Q: What chemical problem does this site on the UPF0213 protein VNG_2274C pose?

A: It is a mostly helical surface where charged side chains lie among aromatic and aliphatic ones. The binder, an antibody Fv, has to cover the nonpolar patches while accommodating the polar groups between them. The structures and outcomes discussed here are all computational predictions, judged at the interface, and none is measured.

Q: The target sequence is: MHHVYVIECSDGTYYTGYTTDVQRRVAEHNAGDGAKYTRGRTPVTLRHTESFDSKSEAMRREYRIKQLSRAQKEALF

The starting design is: VH: EVKLEESGGGLVQPGGSMKLSCVASGFTDDDYRINWVRQSPEKGLEWVAEILVLGEEDVTYYAESVKGRFTISSDKSKRSVYLQMNNLRAEDTGIYFCSLDRNLILYWGQGTLVTVSS VL: QAVVTQESALTTSPGETVTLTCRSSTGRVELVLQVNWVQEKPDHLFTGLIGGATNRAPGVPARFSGSLIGDKAALTITGAQTDDEAIYFCALHGRRNMVFGGGTKLTVL

The two are predicted to dock like this:
């Protein structure tokens, strides 16, 4: 199962990512082992997830969500 | 300013092949999505294929009407996308546009005419 | 395969407000913000107007606005101008595809 997720960083900004395990990935972010962007912006809080049968569909959706404004991302929550 | 330029259209017989090119400029995004869309009097606008250019494993999708006959590909260093069209049919006739999907907006080229006729 | 339906033609007058609609055969516009509006002028000149259902493209006049209303997407032109006479297409994004409507011919008399 493939997931796209949106987390809120400690500075109030959002980060969109892909994973096969959302809980593990959030823990990695909070441990400083996540993405470069989220280092120094912990703790992060999960706001949104979407699940897909294929990696290709998830990556296509991740790209779309990354293009959204702050307000548009919040509409997904 | 985003610009898209299609080329490679022309006249071809049924069963033939043709390769279209799209050059995209005026943006610096590392990853980007390009669609091929065609226009005909009978079907209006019809989405044909898309490519999400990621550099390592590009993501592609095709309309059912073209699967197995058309292949979308990219050259990221040239900001170019290609549509290889094989086993062409009369119903593939139309004006082919490449369209950049960027920041939620579709940017369009001027199109290139493909005519499939005996 | 979803079918996207638009009014085939609408007529308005300069200064009037007109709303074009777009709906899916499934009765849903999948998740807000997956709608594009595109204008076609002669000869095959396409301009993206609205993306994400509501976001106006750079340089597009403020009289164009996009919205979601129930199971439909809408393009509203507030204070139509003669130069707004064109064909307007909506596009809906599926999981693995994109589907265009048949287009609305807007006449401004």
């Amino acid at each position: 199962m493939h997931h796209v997720y949106v987390i809120e960083c400690s500075d109030g900004t959002y980060y969109t990512g892909y994973t096969t395990d959302v809980q593990r990935r959030v823990a990695e972010h909070n441990a400083g082992d996540g993405a470069k962007y989220t280092r120094g912006r912990t703790p992060v809080t999960l706001r949104h997830t979407e699940s897909f049968d294929s990696k290709s569909e998830a990556m296509r959706r991740e790209y779309r969500i990354k293009q959204l404004s702050r307000a548009q991302k919040e509409a997904l929550f | 300013e985003v610009k898209l330029e299609e080329s490679g259209g022309g006249l071809v017989q049924p069963g033939g092949s043709m390769k279209l090119s799209c050059v995209a400029s005026g943006f610096t995004d590392d990853d980007y999505r390009i669609n091929w869309v065609r226009q005909s009097p009978e079907k209006g606008l019809e989405w044909v294929a898309e490519i999400l250019v990621l550099g390592e494993e590009d993501v592609t999708y095709y309309a059912e009407s073209v699967k197995g006959r058309f292949t979308i590909s990219s050259d990221k260093s040239k900001r170019s996308v290609y549509l290889q069209m094989n086993n062409l049919r009369a119903e593939d006739t139309g004006i082919y546009f490449c369209s950049l999907d960027r920041n939620l907006i579709l940017y369009w080229g001027q199109g290139t005419l493909v005519t499939v006729s005996s | 395969q979803a079918v996207v339906t638009q009014e085939s033609a609408l007529t308005t007058s300069p200064g009037e407000t007109v709303t074009l609609t777009c709906r899916s055969s499934t009765g849903r516009v999948e998740l807000v913000l997956q709608v594009n509006w595109v204008q076609e002028k002669p000869d095959h000149l396409f301009t993206g107007l609205i993306g994400g259902a509501t976001n106006r493209a750079p340089g597009v006049p403020a009289r164009f606005s996009g919205s979601l209303i129930g199971d439909k997407a809408a393009l509203t032109i507030t204070g139509a101008q003669t130069d707004d006479e064109a064909i307007y297409f909506c596009a809906l994004h599926g999981r693995r595809n994109m589907v265009f409507g048949g287009g609305t011919k807007l006449t401004v008399l």

How are residues labelled?

A: H: marks the binder's heavy chain and L: its light chain, each numbered sequentially rather than by an antibody scheme. Target residues have no prefix. Each trial modifies the current lead, initially the starting design.

Q: Does H:Asn103→Leu, in CDR-H3, bring stronger binding?

A: No, predicted binding weakens. H:Asn103 makes a backbone hydrogen bond to Gln67. Leucine could in principle keep it, but the mutant cannot be placed reliably on the target, so the cause is unclear.

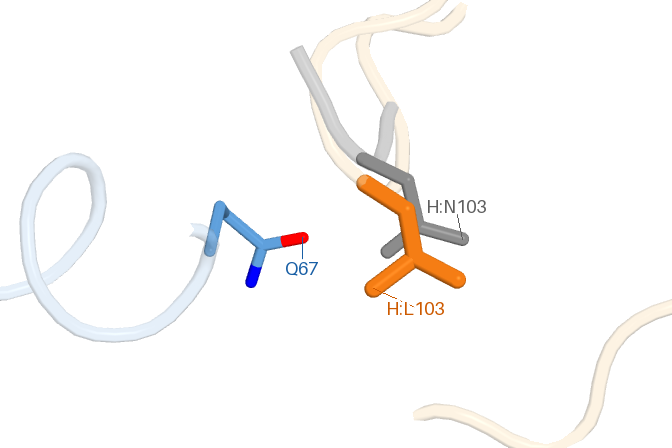
H:Asn103→Leu near Gln67, with the old side chain gray, the new one orange and the target blue. These views use one predicted model apiece and draw its polar contacts as dashes; only those that persist from model to model count as bonds in the text.

Q: How would the binder fare with L:Arg95→Trp + L:Arg96→Gln, in CDR-L3?

A: Likely worse than the current lead. Both arginines form salt bridges with Glu57, and L:Arg95 also touches Phe52 and bonds through its backbone to Arg60. Removing both charges may cost the loop its hold on Glu57, but there is no dependable model of the mutant complex to confirm it.

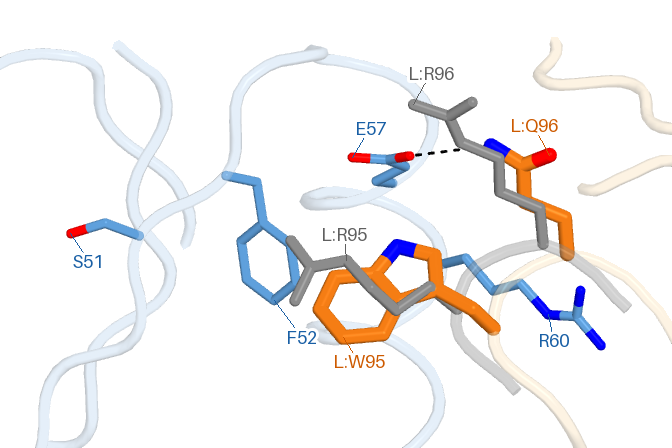
L:Arg95→Trp + L:Arg96→Gln with Phe52, Glu57 and Arg60.

Q: Tighter or looser binding after H:Arg33→Met, in CDR-H1?

A: Much tighter, by prediction. The arginine rests against Tyr63 but holds its positive charge close to Arg60 and Arg64. Methionine keeps the Tyr63 contact with a flexible, neutral chain, so relief of repulsion is the likely explanation. Elsewhere, H:Val59 gains contact with Met59, and H:Leu104 loses contact with Arg64. This design becomes the current lead.

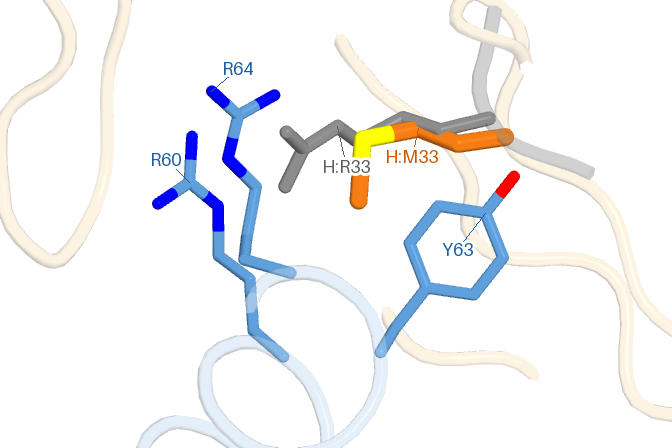
H:Arg33→Met with Arg60, Tyr63 and Arg64.

Q: How does L:Gly52→Gln, in CDR-L2, change affinity?

A: It probably leaves it unchanged. The glycine's backbone hydrogen bond to Gln72 gives way to a glutamine contact with Leu68, apparently an even trade. The glycine stays.

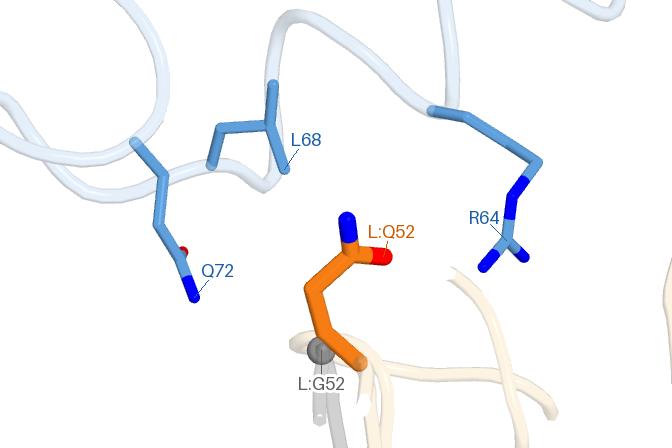
L:Gly52→Gln with Arg64, Leu68 and Gln72.

Q: Is binding lost with H:Tyr32→Asp + L:Asn55→Asp?

A: Yes, predicted binding declines. H:32, in CDR-H1, only grazes Tyr63 as either residue, and L:55, in CDR-L2, keeps its hydrogen bond to Gln72. H:Asp31 even gains contact with Tyr63, and L:Thr54 a hydrogen bond to Gln72. The contacts don't explain the decline, and neither mutation can be singled out.

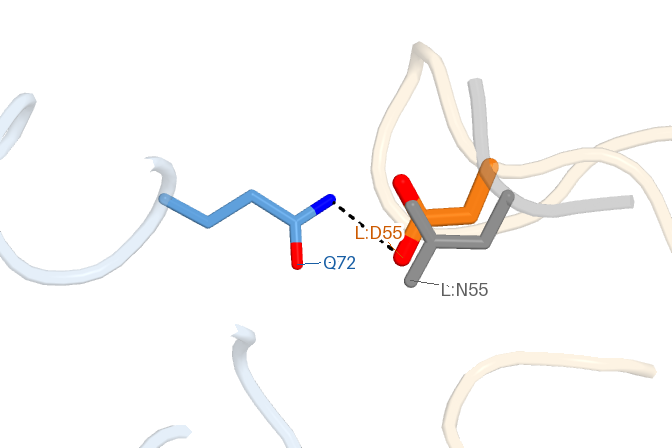
L:Asn55→Asp beside Gln72.

Q: Does H:Asp31→Lys, in CDR-H1, strengthen binding?

A: No, predicted binding matches the current lead. Both residues merely brush Tyr63, which may be why reversing the charge matters so little. H:Val59 loses its contact with Met59 at no evident cost. The aspartate stays.

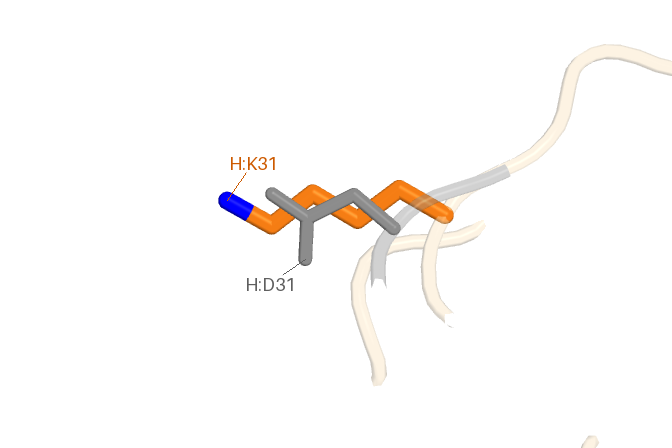
H:Asp31→Lys, with no target residue near enough to draw.

Q: Were the binder to carry L:Arg95→Tyr, how would it fare?

A: Likely on par with the current lead, which stays. In that design L:Arg95 no longer bridges to Glu57, but still lies against Phe52 and makes its backbone bond to Arg60. Tyrosine preserves both and also reaches Arg61, without apparent benefit.

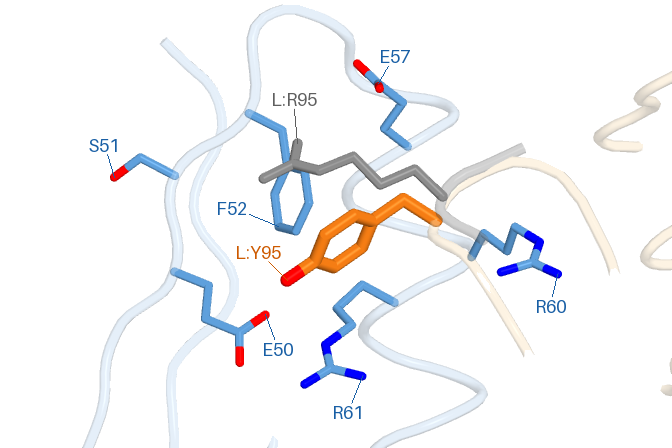
L:Arg95→Tyr with Phe52, Glu57, Arg60 and Arg61.

Q: Tighter or looser after L:Arg95→Thr?

A: Neither, really, in the prediction. Even the small threonine keeps the Phe52 contact and the backbone bond to Arg60. That suggests this position needs neither length nor charge, at least with L:Arg96 beside it. The current lead is retained.

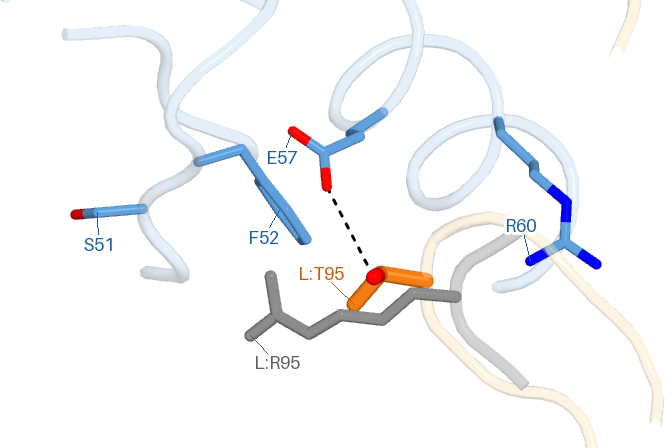
L:Arg95→Thr with Phe52, Glu57 and Arg60.

Q: What do H:Tyr32→Asp + L:Gly94→Lys do to affinity?

A: They probably lower it. L:94, in CDR-L3, keeps its backbone bond to Arg60, and H:32 still just skims Tyr63. H:Asp31 gains contact with Tyr63 and L:His93 a hydrogen bond to Arg64, while H:Val59 leaves Met59. A lysine could be unwelcome near the target's arginines, but H:Tyr32→Asp also appeared in an earlier unfavorable pair, so either mutation could be responsible.

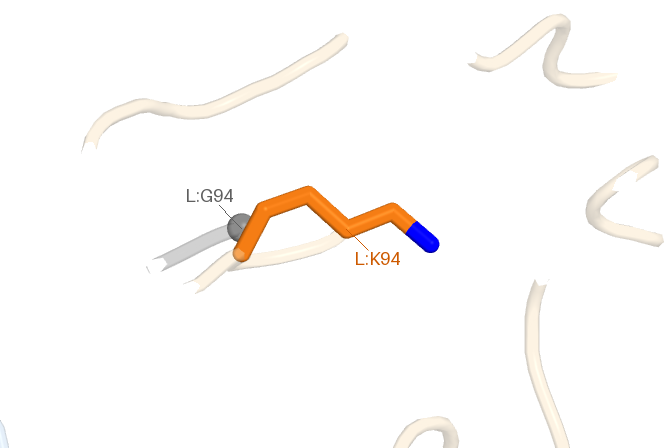
L:Gly94→Lys, with no target residue in drawing range.

Q: Is binding lost with L:Arg95→Leu + L:Asn97→Gln, both in CDR-L3?

A: No, it is predicted to be preserved. Both positions keep their backbone bonds to Arg60, and the leucine touches Glu57 as well as Phe52. H:Val59 loses Met59. Bonds made by the main chain can survive a change of side chain, which may explain the tolerance. Neither mutation is carried forward.

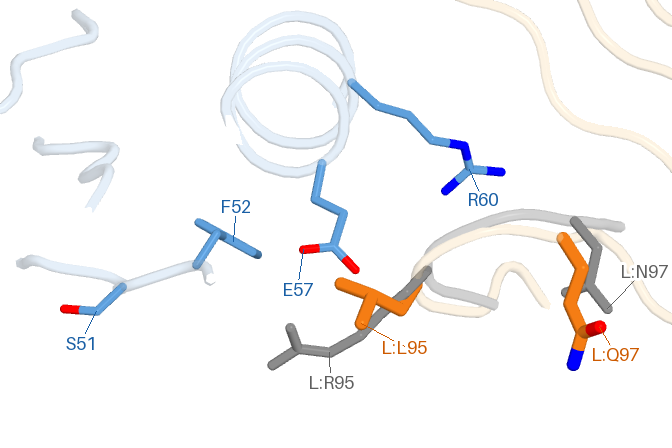
L:Arg95→Leu + L:Asn97→Gln with Phe52, Glu57 and Arg60.

Q: Does L:Gly94→Asp bring stronger binding?

A: No, modelled binding weakens. An acid might seem to suit Arg60, but the aspartate hardly meets it, and the glycine's backbone bond disappears. L:Asn97 also loses its bond to Arg60, and L:Arg96 stops resting against Glu57. There are gains: L:Arg96 makes a backbone bond to Arg60, and Arg64 acquires a salt bridge from H:Glu50 and a hydrogen bond from L:His93. Evidently these do not compensate. The loop may fit best with glycine, which needs little room and allows unusual backbone angles.

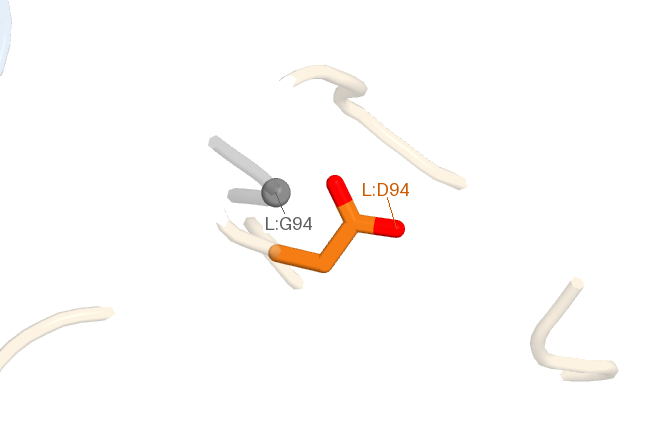
L:Gly94→Asp, with no target residue close enough to show.

Q: How would the binder fare with L:Val32→Arg + L:Gln34→Leu, in CDR-L1?

A: Likely better than the current lead. The valine has no lasting contact, whereas the arginine makes a backbone hydrogen bond to Arg61. At L:34, a hydrogen bond to Arg64 is replaced by leucine lying against that residue, plausibly along its aliphatic stem, while L:His93 now hydrogen-bonds to it. L:Leu31 gains contact with Gln72, though H:Val59 loses Met59 and H:Tyr61 loses Ser56. Closer engagement by CDR-L1 may explain the gain, but the credit belongs to the pair. Both mutations join the current lead.

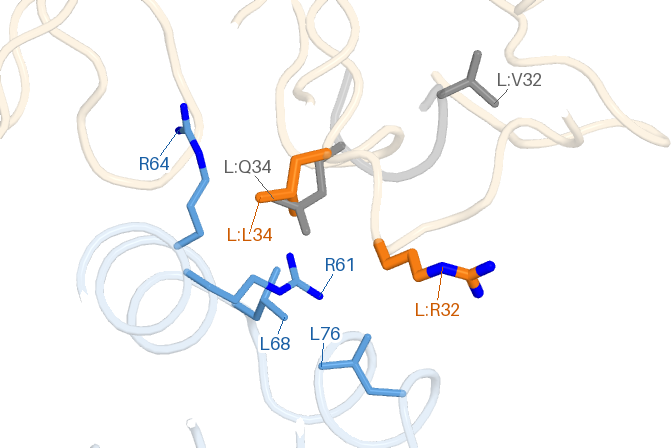
L:Val32→Arg + L:Gln34→Leu with Arg61, Arg64, Leu68 and Leu76.

Q: Tighter or looser after H:Asp31→Lys + H:Asn103→Leu?

A: Neither is predicted, and the current lead stays. H:31 remains at the fringe of Tyr63, and leucine keeps the backbone bond to Gln67. The same leucine fared worse in the starting design, so its effect seems to depend on the surrounding sequence.

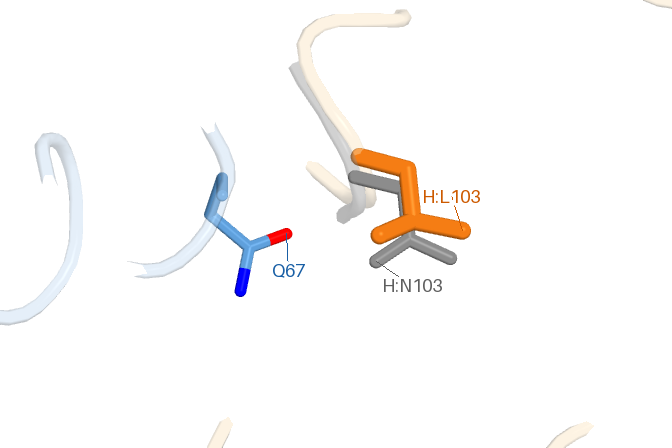
H:Asn103→Leu beside Gln67.

Q: How do H:Asp31→Lys + L:Met98→Trp change affinity?

A: They probably lower it. H:31 again only grazes Tyr63. In CDR-L3, the methionine has no steady contact, and tryptophan scarcely reaches Arg64. L:Gly94 loses its bond to Arg60, L:Asn55 its bond to Gln72, and L:Arg96 its close fit against Glu57, although L:Arg96 gains a backbone bond to Arg60. Since the lysine was tolerated before, the bulky ring disturbing the loop is the likelier cause, but it is not tested alone.

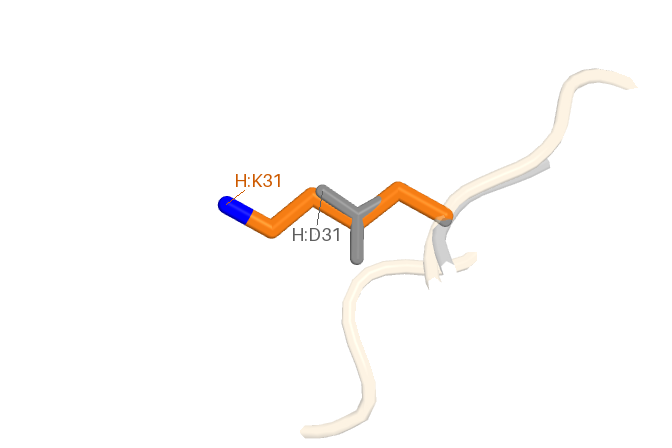
H:Asp31→Lys, with no target residue nearby to draw.

Q: Is binding lost with H:Asp101→Ser + L:Met98→Trp?

A: Yes, predicted binding declines sharply. H:Asp101, in CDR-H3, forms a salt bridge with Arg64 and a backbone bond to Tyr63, while L:Met98 has no stable contact. Serine cannot supply the negative charge, a plausible reason for the drop. However, the mutant has no trustworthy bound structure, and the tryptophan may contribute.

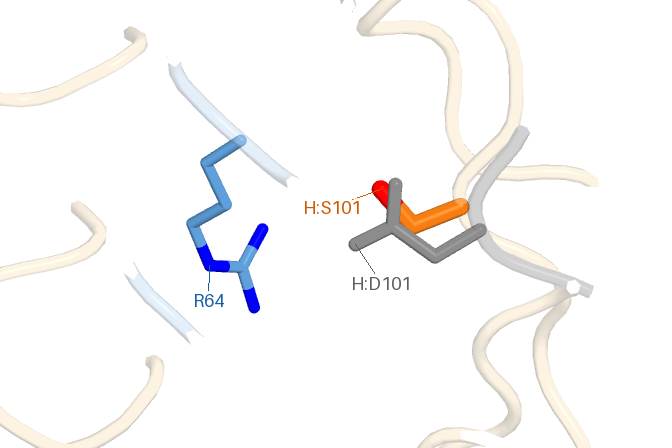
H:Asp101→Ser beside Arg64.

Q: Do L:Leu34→Pro + L:Met98→Trp bring stronger binding?

A: No, computed binding is far weaker. Proline gives up the leucine's contact with Arg64, and tryptophan again only brushes that residue. L:Gly94 and L:Arg95 lose their backbone bonds to Arg60, and L:Arg95 leaves Phe52, with just a new backbone bond from L:Arg96 to Arg60 in return. A rigid proline and a large ring may together distort the light-chain loops, though their shares cannot be separated.

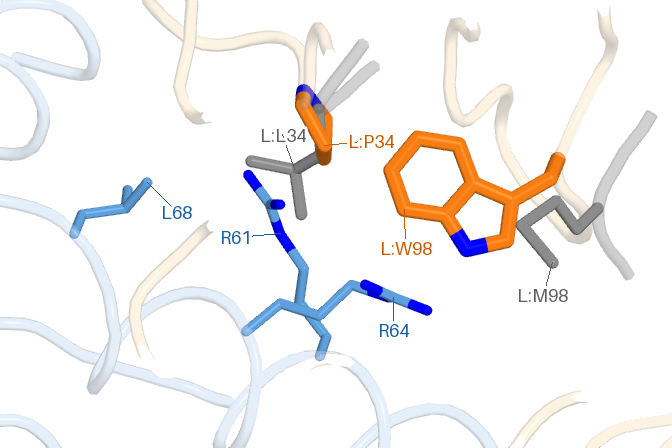
L:Leu34→Pro + L:Met98→Trp with Arg61, Arg64 and Leu68.

Q: Which design is best overall?

A: The one carrying H:Arg33→Met + L:Val32→Arg + L:Gln34→Leu. It is predicted to bind far better than the starting design, with moderate confidence in the modelled interface.

Its sequence is: VH: EVKLEESGGGLVQPGGSMKLSCVASGFTDDDYMINWVRQSPEKGLEWVAEILVLGEEDVTYYAESVKGRFTISSDKSKRSVYLQMNNLRAEDTGIYFCSLDRNLILYWGQGTLVTVSS VL: QAVVTQESALTTSPGETVTLTCRSSTGRVELRLLVNWVQEKPDHLFTGLIGGATNRAPGVPARFSGSLIGDKAALTITGAQTDDEAIYFCALHGRRNMVFGGGTKLTVL

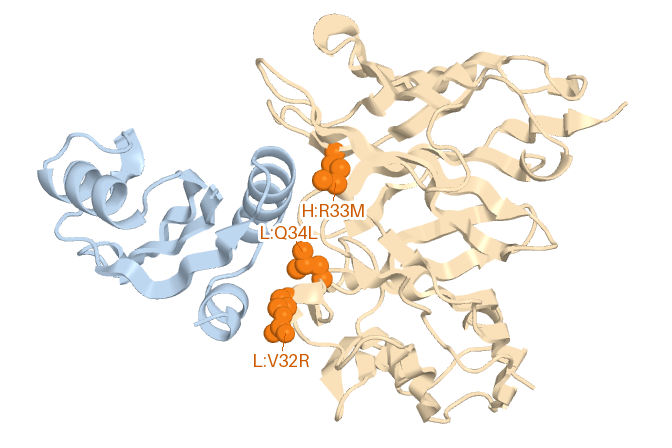
The whole final complex, with the target pale blue, the binder pale orange and the side chains that differ from the start as orange spheres.

Q: What does this target want from a binder?

A: The predictions favor building around Arg60, Tyr63 and Arg64. Acids at H:50 and H:101 pair with Arg60 and Arg64 respectively, while neutral H:Met33 lies against Tyr63 and Arg64, and H:Leu52 helps cover Tyr63. L:Leu34 and L:His93 give Arg64 nonpolar contact and a hydrogen bond, with L:Leu34 favored in combination with L:Arg32.

CDR-L3 holds Arg60 through the backbone at L:94, L:95 and L:97. The models favor glycine at L:94 and retain arginine at L:96 for Glu57, while L:95 accepts tyrosine, threonine or leucine. At the edge, H:Leu104 covers Gln67 and Leu68, and CDR-L2 hydrogen-bonds to Gln72.

The predictions argue against arginine at H:33 and aspartate at L:94. Less certainly, because these come only in pairs, they disfavor removing both CDR-L3 arginines, losing the H:101 acid, or introducing aspartate at H:32 or L:55, lysine at L:94, proline at L:34 or tryptophan at L:98.